# A minibinder against KIAA1549-like b

Target, KIAA1549-like b from Euteleosteomorpha (possibly a single domain): MPVPGIHLQLKTVLRFVGPTDNIYSCSFVQILAKRLENAFDEAQDKVLETYNRLTVEIQSVTQESGSASVSVMYVVKNQDVILNGTVSSGLLNQLTAELVGYFLFYPPLIIAEHFPLKTTATRMMLL

Starting binder: MSEEDKKLFDKFLESFSKKSKKERIIILSRIIKIYNKPEDFKEDKRHKEFRKAFKKYLEELLKQ

Predicted structure:
Amino acid sequence: MPVPGIHLQLKTVLRFVGPTDNIYSCSFVQILAKRLENAFDEAQDKVLETYNRLTVEIQSVTQESGSASVSVMYVVKNQDVILNGTVSSGLLNQLTAELVGYFLFYPPLIIAEHFPLKTTATRMMLL
Amino acid sequence: MSEEDKKLFDKFLESFSKKSKKERIIILSRIIKIYNKPEDFKEDKRHKEFRKAFKKYLEELLKQ
């Protein structure tokens, strides 16, 4: 079961995650994935293009020691096809941070960050 | 609602208190429409509690 390439993944960072939320449990992960799916369903309503109902597969949940912020890495699928991170992040970023917070039940620090693959041509232009 | 859920809900209310009454009504109406999709939230206890609390807040706001 290969891990999806980083360019397919999104990072969402949640704030004010409490110590009793048990972020590593299957229950937390499953509920958070459903909350993200509902957020993407809302984001699709703002776009003229329609996918089927998007699904979310969480790859990891991480929290630095002593931090109330939680990082969530995940992919977004249209049926069985993983969307490119540029596309999926563009969808979720149509929502305000406040609205995303209402869907996830945590105010986000980062709504959705993507990690496009860098090319040699792009790197050469920056130098 | 648990103590942690109450603290979290209060963070959302802090953001609301900075908005006009008209803006709050618009946002709350949208939140309630979102939370009225119960098949997507059936096992989410926090959703049930927040839906109730936001609905109560909107009802009180409309009385003003």

Nothing here has been tested at the bench: all structures and effects on binding are a model's predictions.

## The binder's first two helices and the target's aromatic patch

The first design is Glu4Gln/Tyr35Ser. The binder's Glu4 hydrogen-bonds to the target's Thr20 but lies near the like-charged Asp21, while Tyr35 bonds to the backbone of the target's Tyr102 and rests on Phe105. The pair is predicted to be strongly beneficial and becomes the current lead. Gln4 keeps the link to Thr20 and also bonds to Asp21, and the smaller Ser35 still bonds to Tyr102. Relief of charge repulsion is a plausible reason, though either substitution could be responsible.

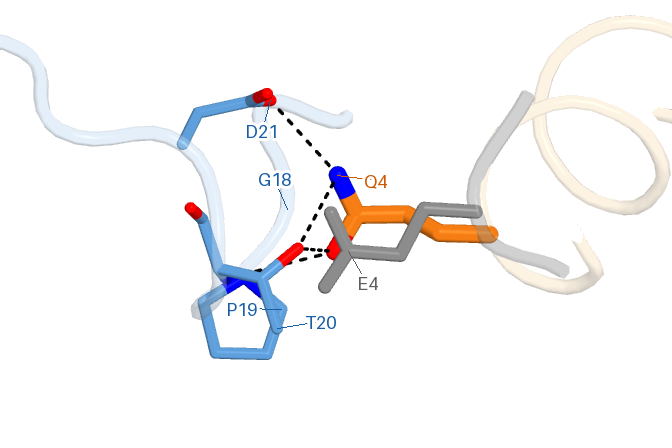
Glu4Gln beside the target's Gly18, Thr20 and Asp21, with the old side chain gray, the new one orange and target residues blue. Only one of the repeated predictions is pictured each time, with dashes for its possible hydrogen bonds; the discussion ignores those that don't recur across predictions.

Next comes Lys19Arg/His47Arg. Lys19, in a binder loop, forms a salt bridge with the target's Glu98, and His47, in helix 3, contacts the target's Tyr102 and Phe105. This design is predicted to be beneficial, and both substitutions are carried forward. Arg19 preserves the bridge. Arg47 hydrogen-bonds to the backbone of both Tyr102 and Phe103 and lies against those residues and Phe105. Its reach and hydrogen-bond donors may outweigh the nearby positive charge of the target's Arg35.

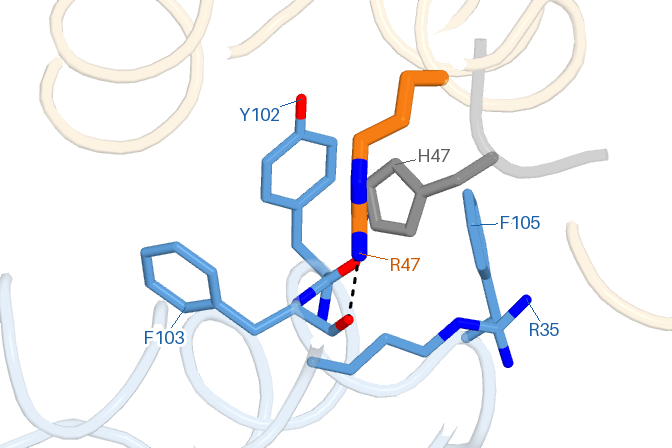
His47Arg with the target's Arg35, Tyr102, Phe103 and Phe105.

Phe12Gln/Ile31Met alters two hydrophobic binder residues: Phe12 sits on the target's Gly101, Tyr102 and Pro107, and Ile31 on Tyr102. The predicted effect is neutral, so the current lead stays. Gln12 retains only Pro107, whereas Met31 spreads across Glu98, Leu99 and Tyr102. A loss and a gain may cancel, or both positions may be tolerant.

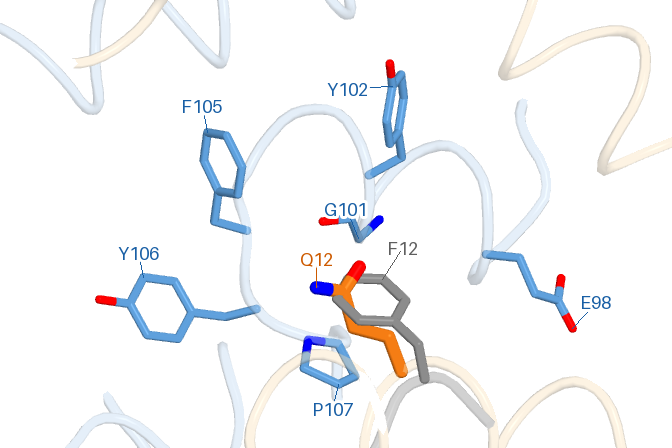
Phe12Gln near the target's Gly101, Tyr102 and Pro107.

In Leu8Ala/Glu14Lys/Asp44Glu, the binder's Leu8 starts out against the target's Phe105 and Tyr106, Glu14 grazes the target's Phe16, and Asp44 has no lasting contact. Together they are predicted to be strongly deleterious. Lys14 reaches Phe16 and Glu44 remains free, but Ala8 loses both aromatic partners, and the binder's Ser15 lets go of the target's Glu98. Removing leucine's hydrophobic bulk is a likely cost.

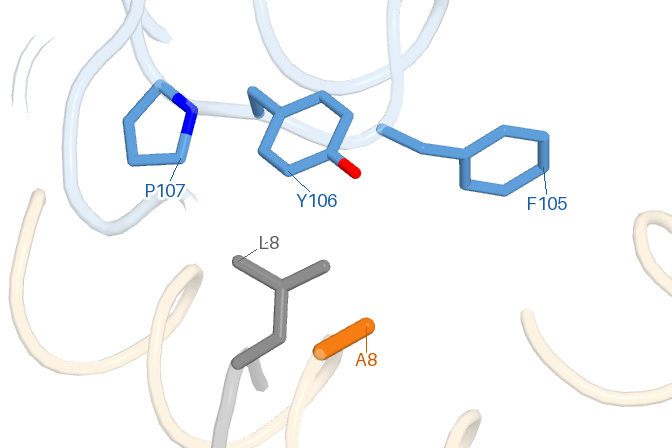
Leu8Ala beside the target's Phe105, Tyr106 and Pro107.

Lys7Ala/Phe12Gln/Ile31Met revisits the two binder residues on the target's Tyr102 and also trims Lys7, which has no persistent partner. The prediction is again neutral, and nothing is adopted. Ala7 stays off the target, Met31 spreads as before, and Gln12 adds a hydrogen bond to the Tyr102 backbone. The Lys7 side chain appears dispensable in this setting.

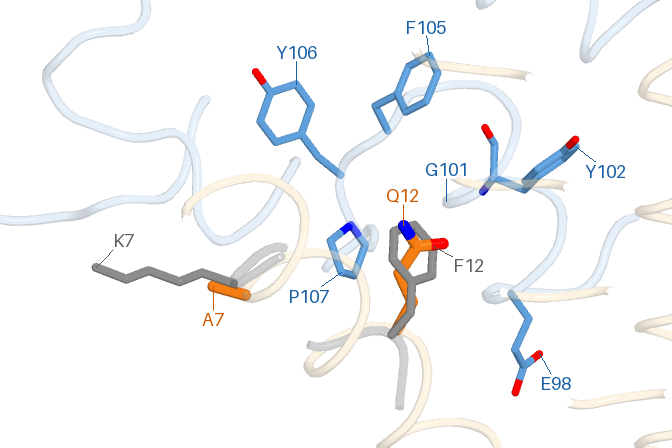
Phe12Gln and Lys7Ala, with the target's Gly101, Tyr102 and Pro107.

## Around the target's Glu98

Arg19Met/Arg46Tyr replaces two binder arginines. Arg19 pairs with the target's Glu98, and Arg46 leans on the target's Phe105, close to Arg35. The exchange is predicted to be strongly deleterious, and the model cannot place the binder reliably. Methionine cannot form the salt bridge, which may matter, but the tyrosine's share is unknown.

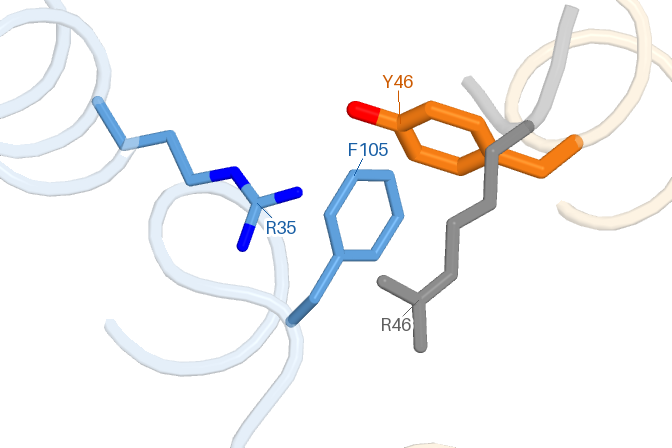
Arg46Tyr, laid onto the earlier design's pose, with the target's Arg35 and Phe105.

Gln4Lys/Ser15Arg/Arg30Lys changes three polar binder residues. Gln4 bonds to the target's Thr20 and Asp21, Ser15 hydrogen-bonds to Glu98, and Arg30 bridges to Glu42. The combination is predicted to be strongly deleterious, with no dependable binding mode. Positive charges might seem suited to these acidic partners, but arginine may be too large for the serine's place.

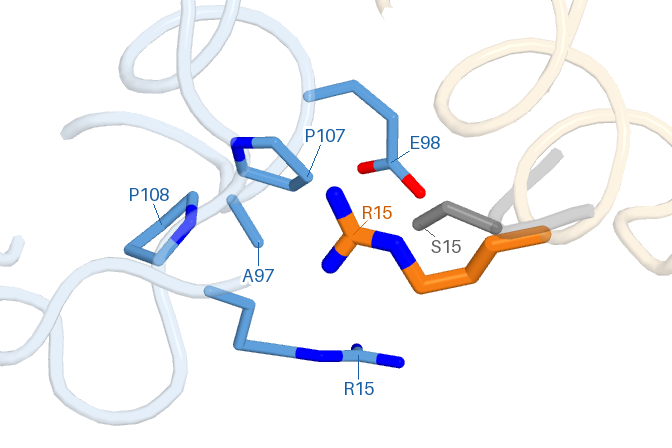
Ser15Arg near the target's Arg15, Glu98 and Pro107.

With Glu14Val/Ser15Asn, the binder exchanges a glutamate that brushes the target's Phe16 and the serine bonded to Glu98. A strongly deleterious effect is predicted. Val14 has no stable contact, and Asn15 only skims the target's Arg15 and Glu98. Like the previous design, this hints that position 15 needs serine's small size and hydroxyl, although both new residues also favor a helix less than glutamate does.

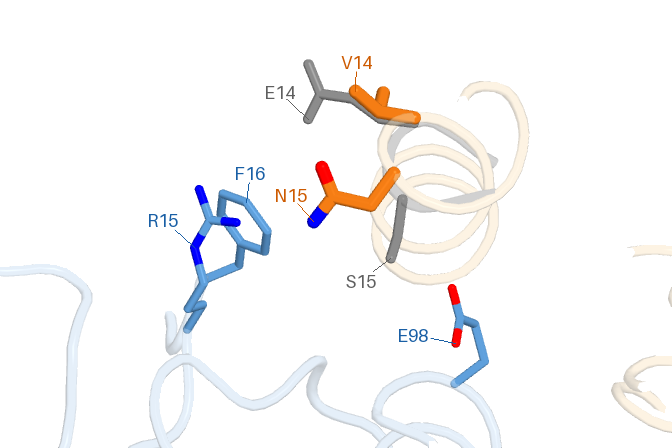
Ser15Asn and Glu14Val beside the target's Arg15, Phe16 and Glu98.

## The target's Phe16 loop and its acidic helix

Gln4Tyr/Lys37Tyr puts rings in place of the binder's Gln4, bonded to the target's Thr20 and Asp21, and Lys37, which forms salt bridges with the target's Glu42 and Asp45. The design is predicted to be deleterious. Tyr4 bonds instead to the backbone of the target's Phe16 and Gly18, and Tyr37 settles against Asn38 and Phe103. These contacts probably fail to repay the lost polar pairings.

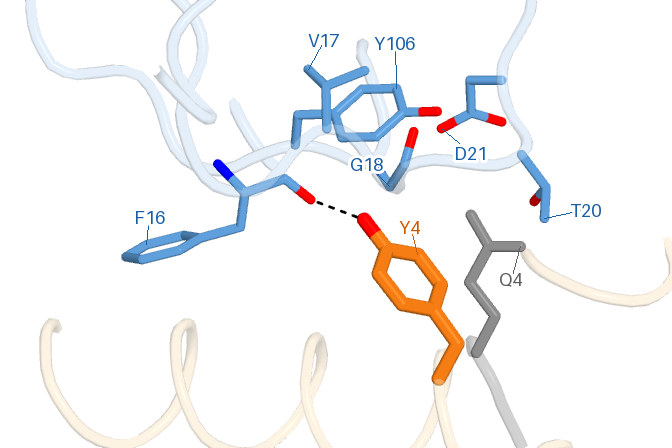
Gln4Tyr with the target's Phe16, Gly18, Thr20 and Asp21.

Lys11Val/Asp44Trp involves the binder's Lys11, which lies along the target's Phe16, and Asp44, which has no regular partner. This pair is predicted to be strongly deleterious. Val11 touches Phe16 and Pro107, while Trp44 finds no steady contact, and the binder's Phe12 slips off Pro107. A branched valine may suit helix 1 poorly, and the tryptophan adds hydrophobic surface without engaging the target.

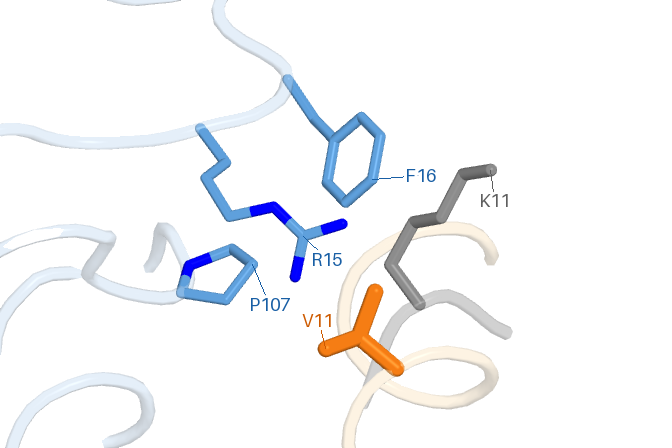
Lys11Val beside the target's Arg15, Phe16 and Pro107.

## The binder's second and third helices

In Ile27Arg/Phe41Leu/Asp44Ala, the binder's Ile27 covers the target's Thr96 and Glu98, Phe41 rests on Asn38, and Asp44 is unengaged. The prediction is strongly deleterious, and the binder's position becomes uncertain. Although arginine could pair with Glu98, the site may call for a compact hydrophobic residue. The other substitutions could also contribute.

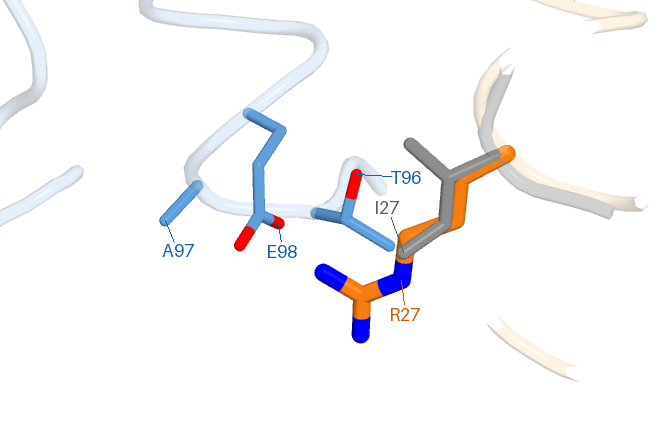
Ile27Arg, laid onto the earlier design's pose, with the target's Thr96, Ala97 and Glu98.

Arg19Glu/Arg47Glu/Phe50Trp reverses two binder charges and enlarges a ring. Arg19 bridges to the target's Glu98, Arg47 bonds to the backbone of Tyr102 and Phe103, and Phe50 sits on Phe105. These substitutions are predicted to be strongly deleterious, and no trustworthy complex emerges. Glu19 would be expected to repel Glu98, and Glu47 cannot donate hydrogen bonds as arginine does.

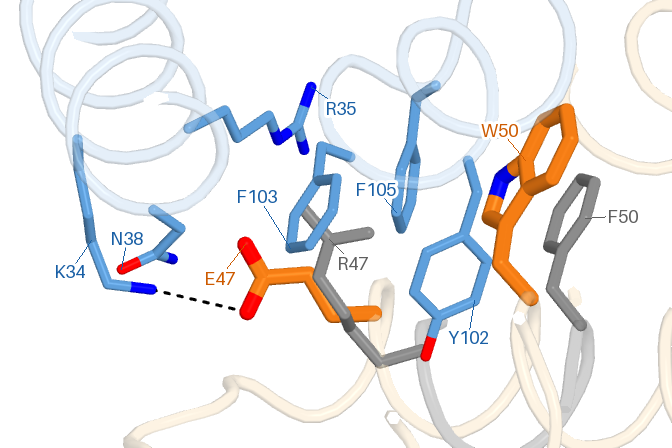
Arg47Glu and Phe50Trp near the target's Arg35, Tyr102, Phe103 and Phe105.

Ser15Arg/Ile27Lys/Arg46Val changes two binder residues on the target's Glu98, Ser15 and Ile27, along with Arg46 on Phe105. It too is predicted to be strongly deleterious, leaving the docking unresolved. The result fits the idea that long positive side chains do not belong at positions 15 and 27, without singling out either.

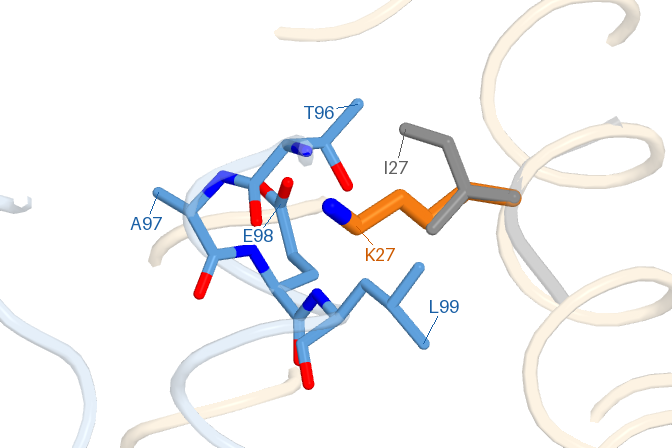
Ile27Lys, laid onto the earlier design's pose, with the target's Thr96, Glu98 and Leu99.

Ile34Val/Ser35Tyr/Phe41Leu follows. The binder's Ile34 spans the target's Glu42, Leu99 and Phe103, Ser35 lightly touches Tyr102, and Phe41 meets Asn38. The model predicts a strongly deleterious effect. Val34 keeps only Phe103, Tyr35 regains its original contacts, and Leu41 lies against the target's Gln30, Ile31 and Lys34. Valine may underfill its site, and the return of tyrosine may undo part of the first design's gain.

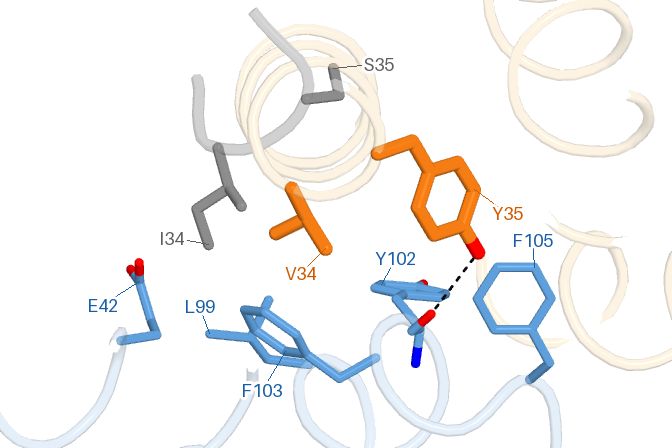
Ile34Val and Ser35Tyr with the target's Glu42, Leu99, Tyr102, Phe103 and Phe105.

Ile31Val/Phe41Trp/Arg47Tyr replaces the binder's Ile31 on the target's Tyr102, Phe41 on Asn38, and Arg47 across Tyr102, Phe103 and Phe105. The set is predicted to be strongly deleterious. Val31 still reaches Tyr102 and Trp41 adds the target's Arg35, but Tyr47 holds only Phe105. The loss of arginine's backbone hydrogen bonds is a likely cause, and the binder's Ile27 also leaves Thr96 and Glu98.

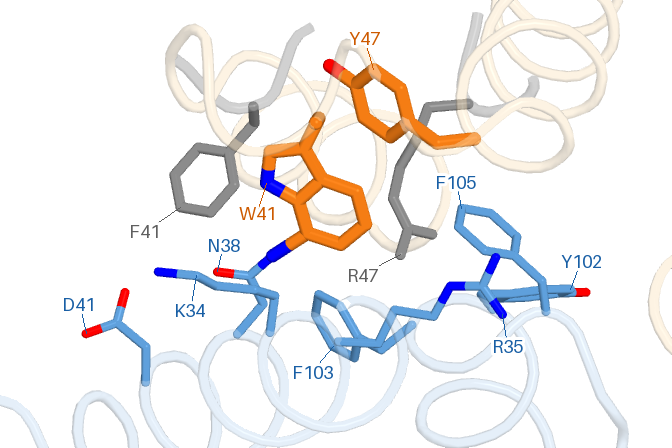
Arg47Tyr and Phe41Trp near the target's Arg35, Asn38, Tyr102, Phe103 and Phe105.

## The target's Phe16, Tyr102 and Pro107

In Phe12Met/Glu14Leu/Glu39Asp, the binder's Phe12 begins on the target's Gly101, Tyr102 and Pro107, Glu14 grazes the target's Phe16, and Glu39 has no lasting contact. This design is predicted to be beneficial and becomes the current lead. Met12 keeps only Pro107, Leu14 packs against Phe16, and Asp39 stays free. A helix-friendly hydrophobic leucine beside the ring may explain the gain. Contact alone is no guarantee, since Lys14 also reached Phe16 in a deleterious design.

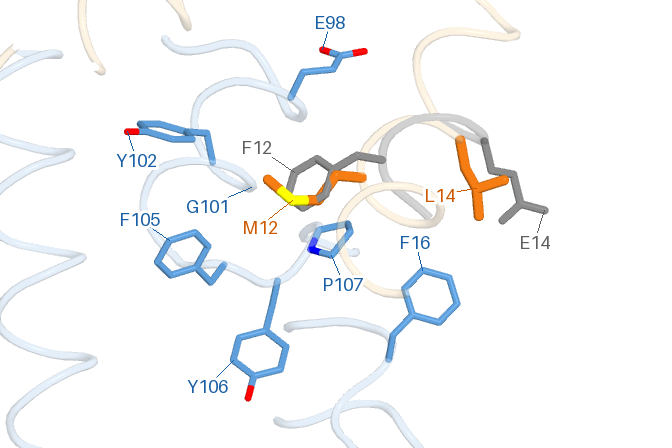
Phe12Met and Glu14Leu with the target's Phe16, Gly101, Tyr102 and Pro107.

Ile27Val/Ile31Met/Glu43Ile is built on this lead. The binder's Ile27 contacts the target's Thr96 and Glu98, Ile31 contacts Glu98 and Tyr102, and Glu43 bridges to Arg35 while resting on Phe105. The outcome is predicted to be strongly deleterious. Val27 hardly reaches its partners, Met31 keeps only Tyr102, and Ile43 disengages. The shortened side chain at 27 and the missing salt bridge are both plausible causes.

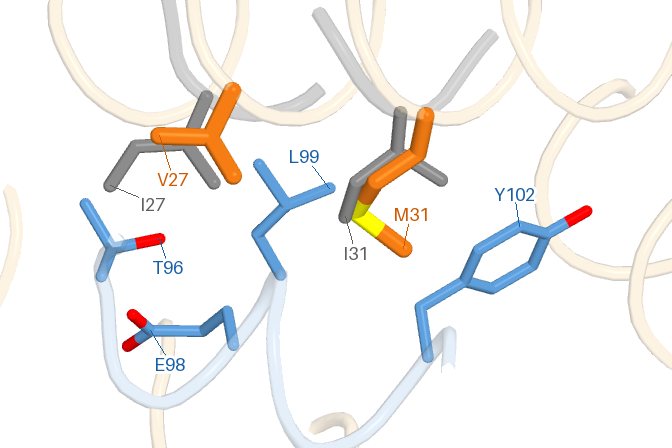
Ile31Met and Ile27Val beside the target's Thr96, Glu98, Leu99 and Tyr102.

Lys11Ala/Ile31Met changes the binder's Lys11, on the target's Phe16, and Ile31, on Glu98 and Tyr102. It is predicted to be strongly deleterious. Ala11 touches Phe16 and Pro107, Met31 adds Leu99, and the binder's Arg47 loses its packing on Phe103. These contacts explain little. Met31 appeared in neutral designs on an earlier lead, and Lys11Val in a deleterious one, so suspicion falls tentatively on losing the lysine.

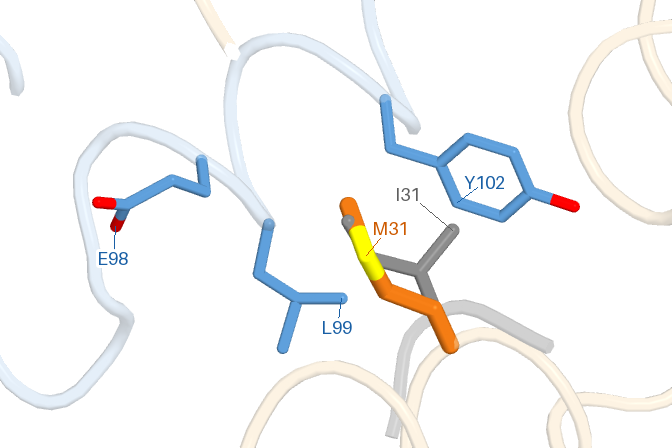
Ile31Met with the target's Glu98, Leu99 and Tyr102.

## The whole interface

The best design overall carries Glu4Gln/Phe12Met/Glu14Leu/Lys19Arg/Tyr35Ser/Glu39Asp/His47Arg. It is predicted to bind far better than the starting binder, with a confidently modelled interface.

Final sequence: MSEQDKKLFDKMLLSFSKRSKKERIIILSRIIKISNKPDDFKEDKRRKEFRKAFKKYLEELLKQ

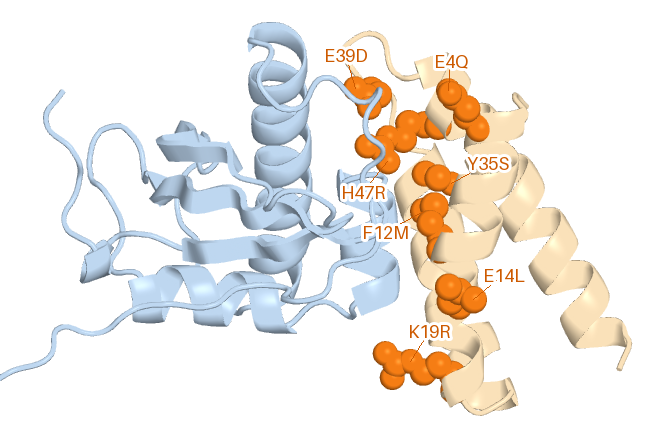
The final complex, with the target pale blue, the binder pale orange and side chains that differ from the start as orange spheres.

Because substitutions always came in groups, preferences at single positions remain inferences. The predictions favor hydrophobic cover for the target's Leu99, Tyr102, Phe103 and Phe105, supplied by the binder's Leu8, Ile31, Ile34, Phe50 and Phe54. Arg47 joins this patch and bonds to its backbone, with a small serine favored at 35. Against the target's Phe16, the favored binder residues are Lys11 and Leu14. Position 12, on the target's Pro107, does not appear to need a ring. Glutamine at 4 belongs to the first gain, though it has no steady contact in the final complex.

Around the target's Glu98, the predictions favor a small hydroxyl at binder position 15, a positive side chain at 19 and isoleucine at 27. Further salt bridges join the binder's Arg30 and Lys37 to the target's Glu42, Lys37 to Asp45, and the binder's Glu43 to the target's Arg35.

They disfavor designs that remove these charge pairs, shorten the binder's Leu8, Lys11, Ile27 or Ile34, put long positive side chains at 15 or 27, or give up the backbone hydrogen bonds of Arg47.